A surface that mixes acids, bases and polar side chains poses an awkward problem for a binder, which must replace the water it strips from them without bringing like charges together. The target here, an XRE family transcriptional regulator from Alphaproteobacteria, presented such a surface to an antibody Fv. All structures and binding effects described below came from computation rather than measurement.

Target sequence: MILRERIAKNLRRLRHATGLSQEELADRADVNRNYVGMLEREEHAATIDMLEKLAAVLEVDPIEFFRKDD

Starting Fv: VH: EVQLVESGGGLVQPGGSLRLSCAASGFTFSKHFMNWVRQAPGKGLEWVGEIKSKANDYTTHYAESVKGRFTISRDDSKNSLYLQMNSLKTEDTAVYYCARDMGVDSDSEDDDLDKGPWGQGTTVTVSS VL: DIVMTQTPLSLSVTPGQPASISCKSSQSLVDGHGFIGLNWVLQKPGQSPQRLIYEVSYRLSGVPDRFSGSGSGTDFTLKISRVEAEDVGVYYCMQNRDGVTFGQGTKLEIK

The predicted pose of the binder on its target:
């Protein structure tokens, strides 16, 4: 799944830039504590609403989750 | 290796107080939410409460059965979690476990799912 | 308050035979994003609890593939395809959708 892999890679990169753990980010985004980890492991599909919540905490445009990188 | 070691259990009278400790090692303690879970003799598991990390303001949440009587705290510089128990009742008699995250975190250098068991537990007996 | 109800509370199984444990929640464990906050925990005799399965069906690393979880909404099942002696203990379902609550536990024994 191209989009799951891309979202997983970008989410991990963006989260690491903030220094937040997977559970810390999920809590601040008011989503299930497992969600960030499952997205980064490609174990769950992201919803548009979920990506908006995560992007708000990460202070990025949600398009960043879809960036094609190198 | 992730390790959690509880201590401070003992015998106390109803209405008394006791402070439990949990020493953590093998992971970046300051990045994780920490929990207390208890098990009364011959009974199932009961969540006691949670304390979040510094990034989440050390916010605490408690089960209704202990709210107002128990206080969870942590000292990230000592990799330690604490449970202050006041106004103890006989129904608080249990083995108390500390546990890392109630979710699954595969972050940091490992990128593996958290497989670590809870701690070994420390026994609290509230009896006249 | 989400109540978790397990059946059976005790199960005695011949080695090599399957086992099945049911868990029902008083409210749906599905959130608005399709996440299902249902987990399984095992406490072996004389040991502290350990996690087996998260998000209904995902095994933690090191958990044998003879363990499988399924279900949705309010009805969940843990299955062990071939019970081994090392599988004895008390199995708990645990919800983390809203706070944390455990089922009563199911004691698995070997005949």
């Amino acid at each position: 799944m191209i989009l799951r892999e891309r979202i997983a890679k970008n989410l991990r990169r963006l989260r690491h830039a903030t220094g937040l753990s997977q559970e810390e980010l999920a809590d601040r985004a008011d989503v299930n504590r497992n969600y960030v980890g499952m997205l980064e492991r490609e174990e769950h599909a992201a919803t548009i609403d979920m990506l908006e919540k995560l992007a708000a905490v990460l202070e990025v445009d949600p398009i960043e989750f879809f960036r094609k990188d190198d | 290796e992730v390790q959690l070691v509880e201590s401070g259990g003992g015998l106390v009278q109803p209405g008394g107080s006791l402070r439990l400790s949990c020493a953590a090692s093998g992971f970046t303690f300051s990045k994780h939410f920490m929990n207390w879970v208890r098990q009364a003799p011959g009974k199932g598991l009961e969540w006691v409460g949670e304390i979040k990390s510094k990034a989440n303001d050390y916010t605490t949440h408690y089960a209704e059965s202990v709210k107002g009587r128990f206080t969870i705290s942590r000292d990230d510089s000592k990799n330690s979690l604490y449970l202050q128990m006041n106004s103890l009742k006989t129904e608080d008699t249990a083995v108390y476990y500390c546990a890392r995250d109630m979710g699954v975190d595969s972050d940091s250098e490992d990128d593996d799912l958290d497989k670590g068991p809870w701690g070994q537990g420390t026994t609290v007996t509230v009896s006249s | 308050d989400i109540v978790m109800t397990q059946t059976p509370l005790s199960l005695s199984v011949t080695p090599g035979q399957p086992a099945s444990i049911s868990c029902k929640s008083s409210q749906s464990l599905v959130d608005g994003h399709g996440f299902i906050g249902l987990n399984w925990v095992l406490q072996k005799p004389g040991q502290s609890p350990q996690r087996l399965i998260y998000e209904v069906s995902y095994r933690l690393s090191g958990v044998p593939d003879r363990f499988s979880g399924s279900g949705s909404g309010t009805d969940f099942t843990l299955k062990i395809s071939r019970v081994e002696a090392e599988d004895v203990g008390v199995y708990y379902c645990m919800q983390n959708r809203d706070g944390v609550t455990f089922g009563q536990g199911t004691k698995l024994e070997i005949k």

Numbering runs sequentially along each chain and follows no antibody scheme. Binder residues are marked VH or VL, and unmarked residues belong to the target.

In the starting model, VH CDR-H1 and CDR-H2 faced an acidic helix bearing Glu23, Glu24 and Asp27, while CDR-H3 reached Gln22, Arg15 and Arg41. The VL loops covered a less charged patch around Asn32, Asn34, Tyr35 and Met38. Each design was built from and compared with the reference, the best design up to that point, initially the starting Fv.

For the VH S53R and D105N variant, the predicted strength of binding shrank sharply. VH Ser53 in CDR-H2 had hydrogen-bonded to Glu24, and VH Asp105 in CDR-H3 had rested against Gln22. The variant could not be placed reliably on the target. Arginine may have been too long for the serine's position despite its complementary charge, but neither mutation was tested alone.

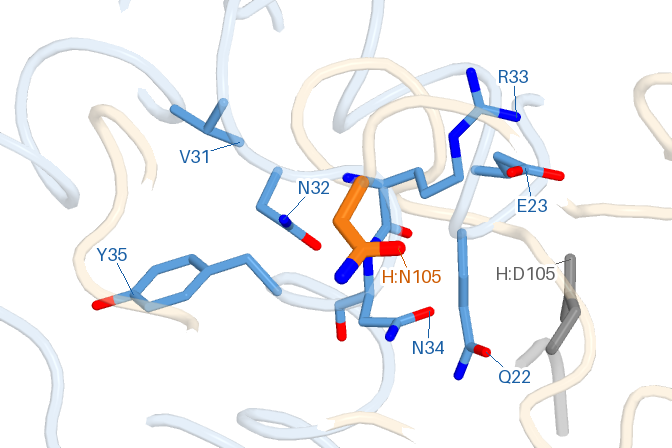
VH D105N is overlaid on the reference pose near Gln22 and Glu23, with the old side chain gray, the new one orange and target residues blue. Throughout, dashed lines are the polar contacts of just the one model drawn; a bond that most other predictions lack is treated as absent in the text.

As far as predicted binding went, VH N56W with D101K was strongly detrimental. VH Asn56 in CDR-H2 had hydrogen-bonded to Asp27 and the Glu24 backbone, while VH Asp101 in CDR-H3 had lain against the like-charged Glu23. Lysine might have suited that neighbor, but no dependable arrangement of the complex emerged in which to see it.

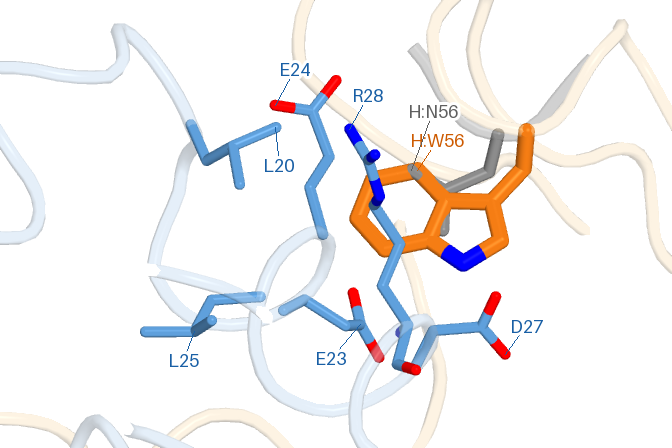
VH N56W is overlaid on the reference pose near Glu24, Asp27 and Arg28.

The VH G103Q change seemed to do little to computed binding. This CDR-H3 glycine had only grazed Glu23 and Asn34, whereas glutamine lay against Arg33. Other contacts shifted, including the loss of the hydrogen bond from VH Ser106 to Arg41, so gains and losses may have cancelled.

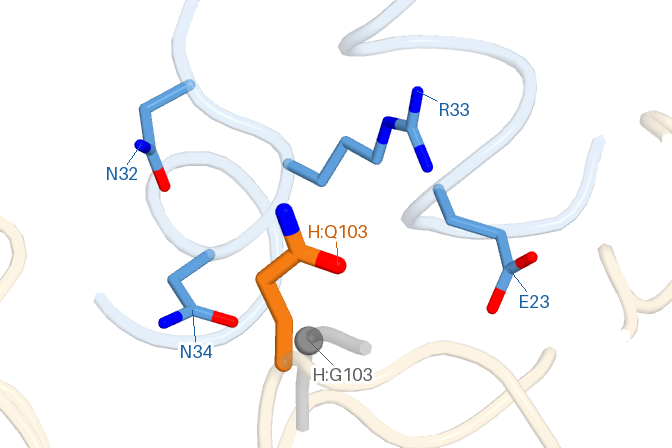
VH G103Q is shown with Glu23, Arg33 and Asn34.

When VH K52W was made, predicted binding went down steeply. The CDR-H2 lysine had formed a salt bridge with Asp27. Tryptophan offers no positive charge and adds a broad, rigid ring, either of which could explain why the model found no convincing fit.

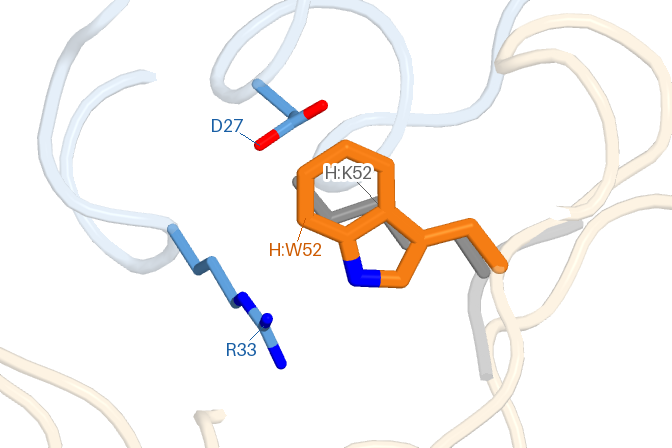
VH K52W is shown with Asp27 and Arg33.

With VH K52R and S106D, the binder was predicted to hold the target about as firmly. VH Arg52 preserved the salt bridge to Asp27, although it approached the like-charged Arg33. In CDR-H3, VH Asp106 kept the backbone hydrogen bond to Gln22 and replaced the serine's hydrogen bond to Arg41 with a salt bridge. These plausible pairings brought no net advantage and were not carried forward.

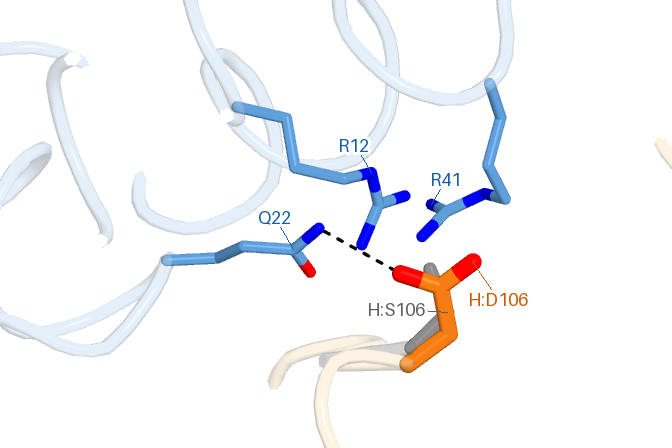
VH S106D is shown with Arg12, Gln22 and Arg41.

For the VL F35Q variant, the modelled strength of binding persisted. The CDR-L1 phenylalanine had covered Asn32, Asn34, Tyr35 and Met38, of which glutamine retained Asn32 and Tyr35. Nearby, VL His33 exchanged its hydrogen bond to Thr47 for one to Lys53. The aromatic ring was apparently dispensable.

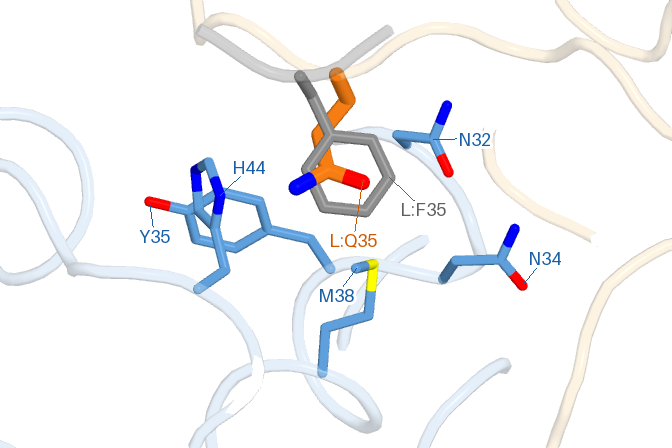
VL F35Q is shown with Asn32, Asn34, Tyr35 and Met38.

In terms of expected binding, VH N56Y with G103R was highly detrimental. Tyrosine removed the amide that had bonded to Glu24 and Asp27, and arginine put a long, charged side chain where glycine had scarcely met the target. With no trustworthy model of the complex, their effects could not be separated.

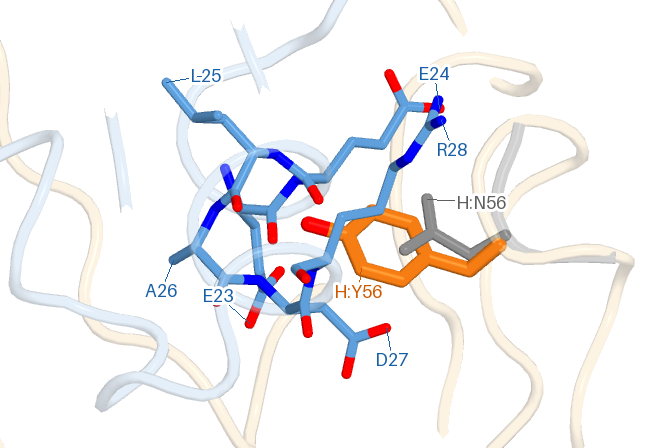
VH N56Y is overlaid on the reference pose near Glu24, Asp27 and Arg28.

The VH D101G and M102F changes seemed to help predicted binding. Glycine removed the CDR-H3 carboxylate beside Glu23. Phenylalanine, like the methionine before it, only brushed the target, and elsewhere VL Glu55 gained a hydrogen bond to Asn34. Relief of charge repulsion was a reasonable explanation, although phenylalanine might also have shaped the loop. This design became the reference, and both mutations were carried forward.

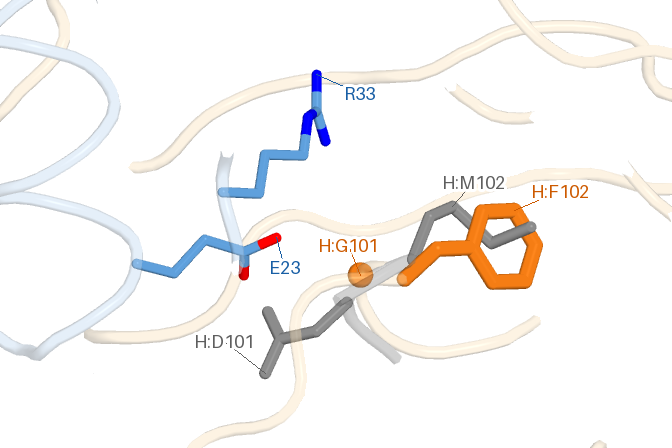
VH D101G and M102F are shown with Glu23 and Arg33.

When VH E50D was made in this reference, computed binding went down. The shorter CDR-H2 acid kept its salt bridge to Arg33 and no longer crowded Glu23, while VH Asp105 lost contact with Gln22 and VH Asp107 approached Glu40. These mixed changes did not clearly explain the decline.

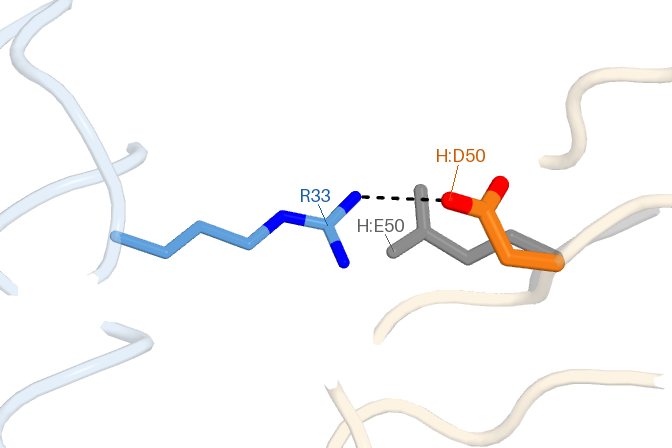
VH E50D is shown with Arg33.

With VL F35V, the modelled binder held the target about as firmly. Valine kept the phenylalanine's contacts with Asn32, Tyr35 and His44 but did not reach Met38. As with glutamine, a smaller side chain appeared sufficient without offering an advantage.

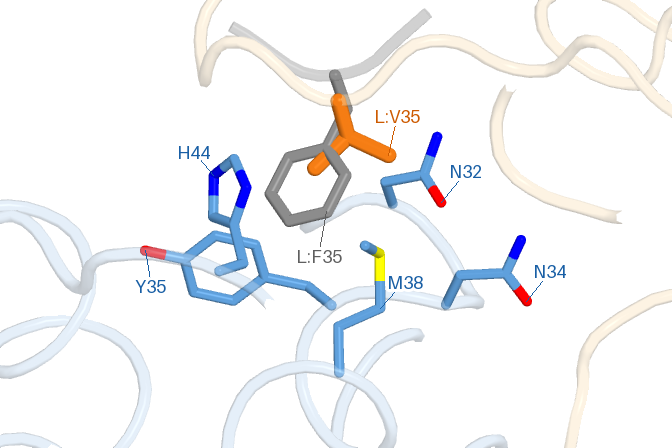
VL F35V is shown with Asn32, Tyr35, Met38 and His44.

For the VH A55D and D107E variant, predicted binding strength was essentially unchanged. In CDR-H2, VH Ala55 had rested on Glu24; aspartate touched Leu20 and made a backbone hydrogen bond to Arg28, but placed its charge near Glu24. In CDR-H3, VH Glu107 kept the aspartate's bonds to Arg15 and His16 while nearing Glu40. Repulsion may have offset the new contacts, and the reference stood.

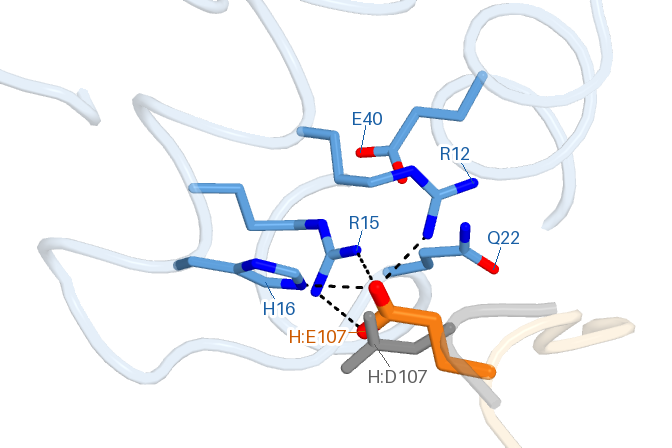
VH D107E is shown with Arg15, His16 and Glu40.

As far as modelled binding went, VH N56W alone was severely detrimental. The asparagine that had bonded to Asp27 and the Glu24 backbone was gone, and the Fv had no well-defined placement. This mutation could therefore have sufficed to spoil the earlier pairing with VH D101K.

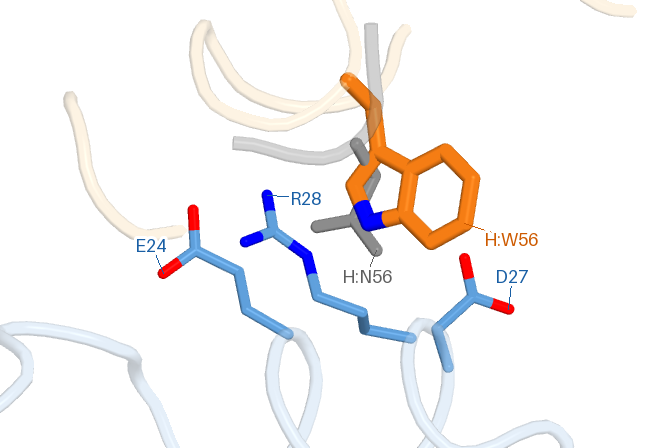
VH N56W is shown with Glu24, Asp27 and Arg28.

The VH N56Y change, made alone, seemed to hurt predicted binding badly. It removed the same amide and likewise left the bound geometry uncertain. Either the hydrogen bonds were essential, or large aromatic rings did not fit against the helix.

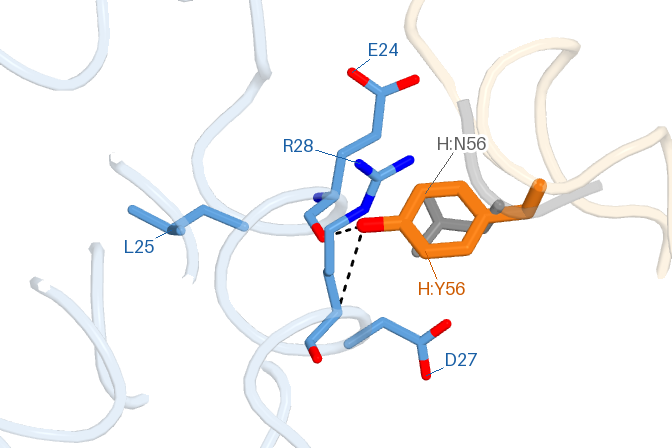
VH N56Y is shown with Glu24, Asp27 and Arg28.

When VH N56I and VL F35M were made together, predicted binding went up. VH Ile56 gave up the asparagine's hydrogen bonds and lay against Glu24, Asp27 and Arg28, suggesting that bulk or shape had been the trouble with the aromatics. Even charged side chains have methylene groups that a nonpolar neighbor can cover. The flexible VL Met35 kept the phenylalanine's partners and added Asn34, while VH Asp107 gained a salt bridge to Arg12. Neither mutation could be credited alone, and both entered the new reference.

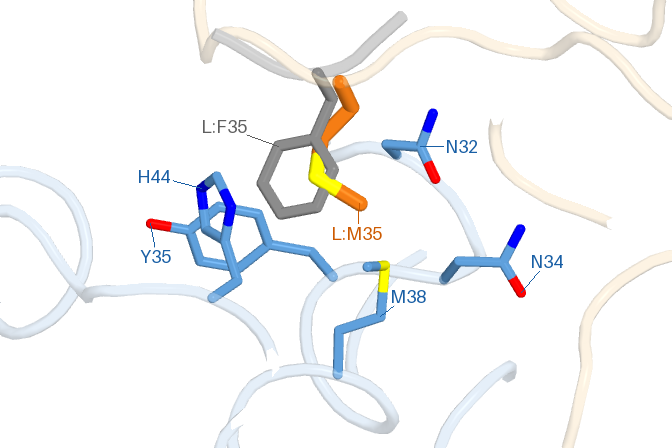
VL F35M is shown with Asn32, Asn34, Tyr35, Met38 and His44.

With VL M35Y, the binder was expected to hold the target less firmly. The tyrosine hydrogen-bonded to Asn32 and Asn34 but lost the methionine's contact with His44. The bonds from VL Glu55 to Asn32 and from VH Asp107 to Arg12 also disappeared, so the new polar contacts may have come at the expense of existing ones.

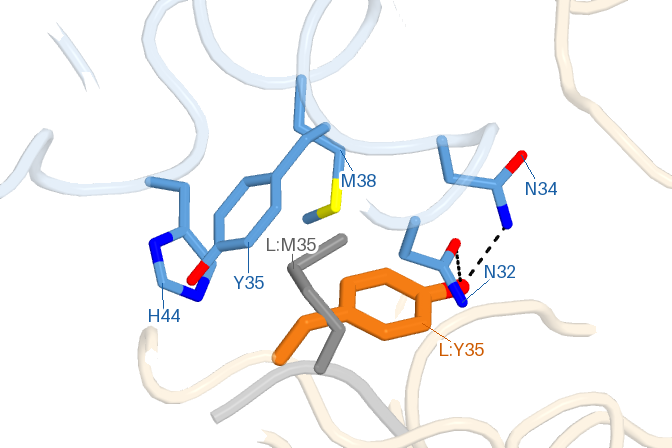
VL M35Y is shown with Asn32, Asn34, Met38 and His44.

For the VL G37S variant, the computed strength of binding grew. This CDR-L1 glycine had made no consistent contact, whereas serine hydrogen-bonded to Asn32. VL Asp31 also bonded to Asn32 and VL His33 settled against it, although VL Glu55 released it. The small hydroxyl side chain may have organized the loop around this asparagine, and the design became the reference.

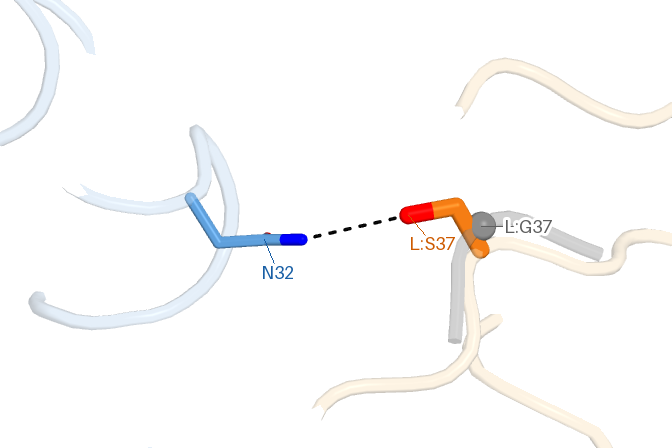
VL G37S is shown with Asn32.

As far as binding the target went, VH K52H was predicted to be detrimental. Histidine, shorter than lysine and mostly uncharged at neutral pH, hardly reached Asp27. Losing the salt bridge apparently outweighed removing a positive charge near Arg33, in keeping with the tolerance of arginine and the large loss with tryptophan.

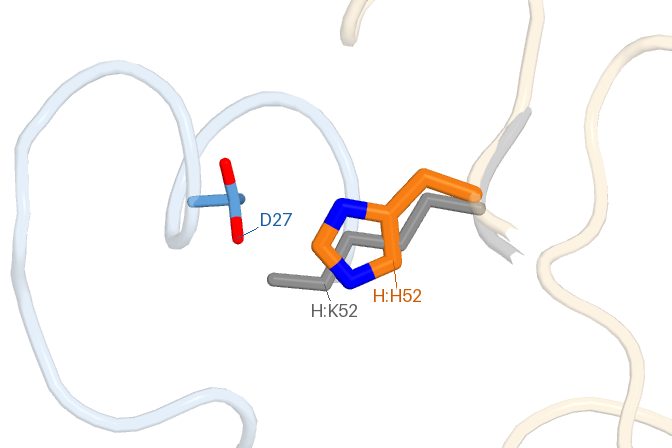
VH K52H is shown with Asp27.

The best design overall thus carried VH N56I, D101G and M102F with VL F35M and G37S. It was predicted to bind far better than the starting Fv, and its interface was modelled with confidence.

Its sequence: VH: EVQLVESGGGLVQPGGSLRLSCAASGFTFSKHFMNWVRQAPGKGLEWVGEIKSKAIDYTTHYAESVKGRFTISRDDSKNSLYLQMNSLKTEDTAVYYCARGFGVDSDSEDDDLDKGPWGQGTTVTVSS VL: DIVMTQTPLSLSVTPGQPASISCKSSQSLVDGHGMISLNWVLQKPGQSPQRLIYEVSYRLSGVPDRFSGSGSGTDFTLKISRVEAEDVGVYYCMQNRDGVTFGQGTKLEIK

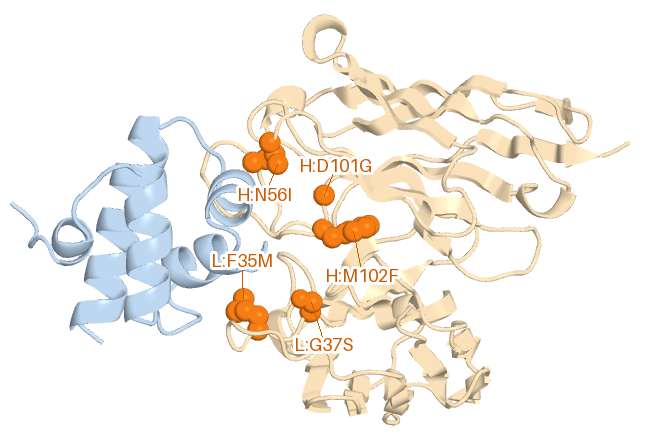
The whole complex is shown with the target pale blue, the binder pale orange and side chains that differ from the start as orange spheres.

Along the acidic helix, the predictions favored a long, positive side chain at VH 52 to pair with Asp27, and glutamate over aspartate at VH 50 opposite Arg33. VH 56 accepted asparagine or isoleucine, and the best design retained a small hydrogen-bonding serine at VH 53. In CDR-H3, glycine at VH 101 and phenylalanine at VH 102 were favored as a pair, while serine or aspartate at VH 106 engaged Arg41 and an acid at VH 107 engaged Arg15 and His16.

On the less charged patch, the predictions favored serine at VL 37 to bond with Asn32. VL 35 tolerated several side chains, with methionine preferred to tyrosine. The changes to avoid were large aromatics at VH 56, loss of the positive charge at VH 52 and, less certainly, a bulky residue at VH 53 or an acid at VH 101 beside Glu23.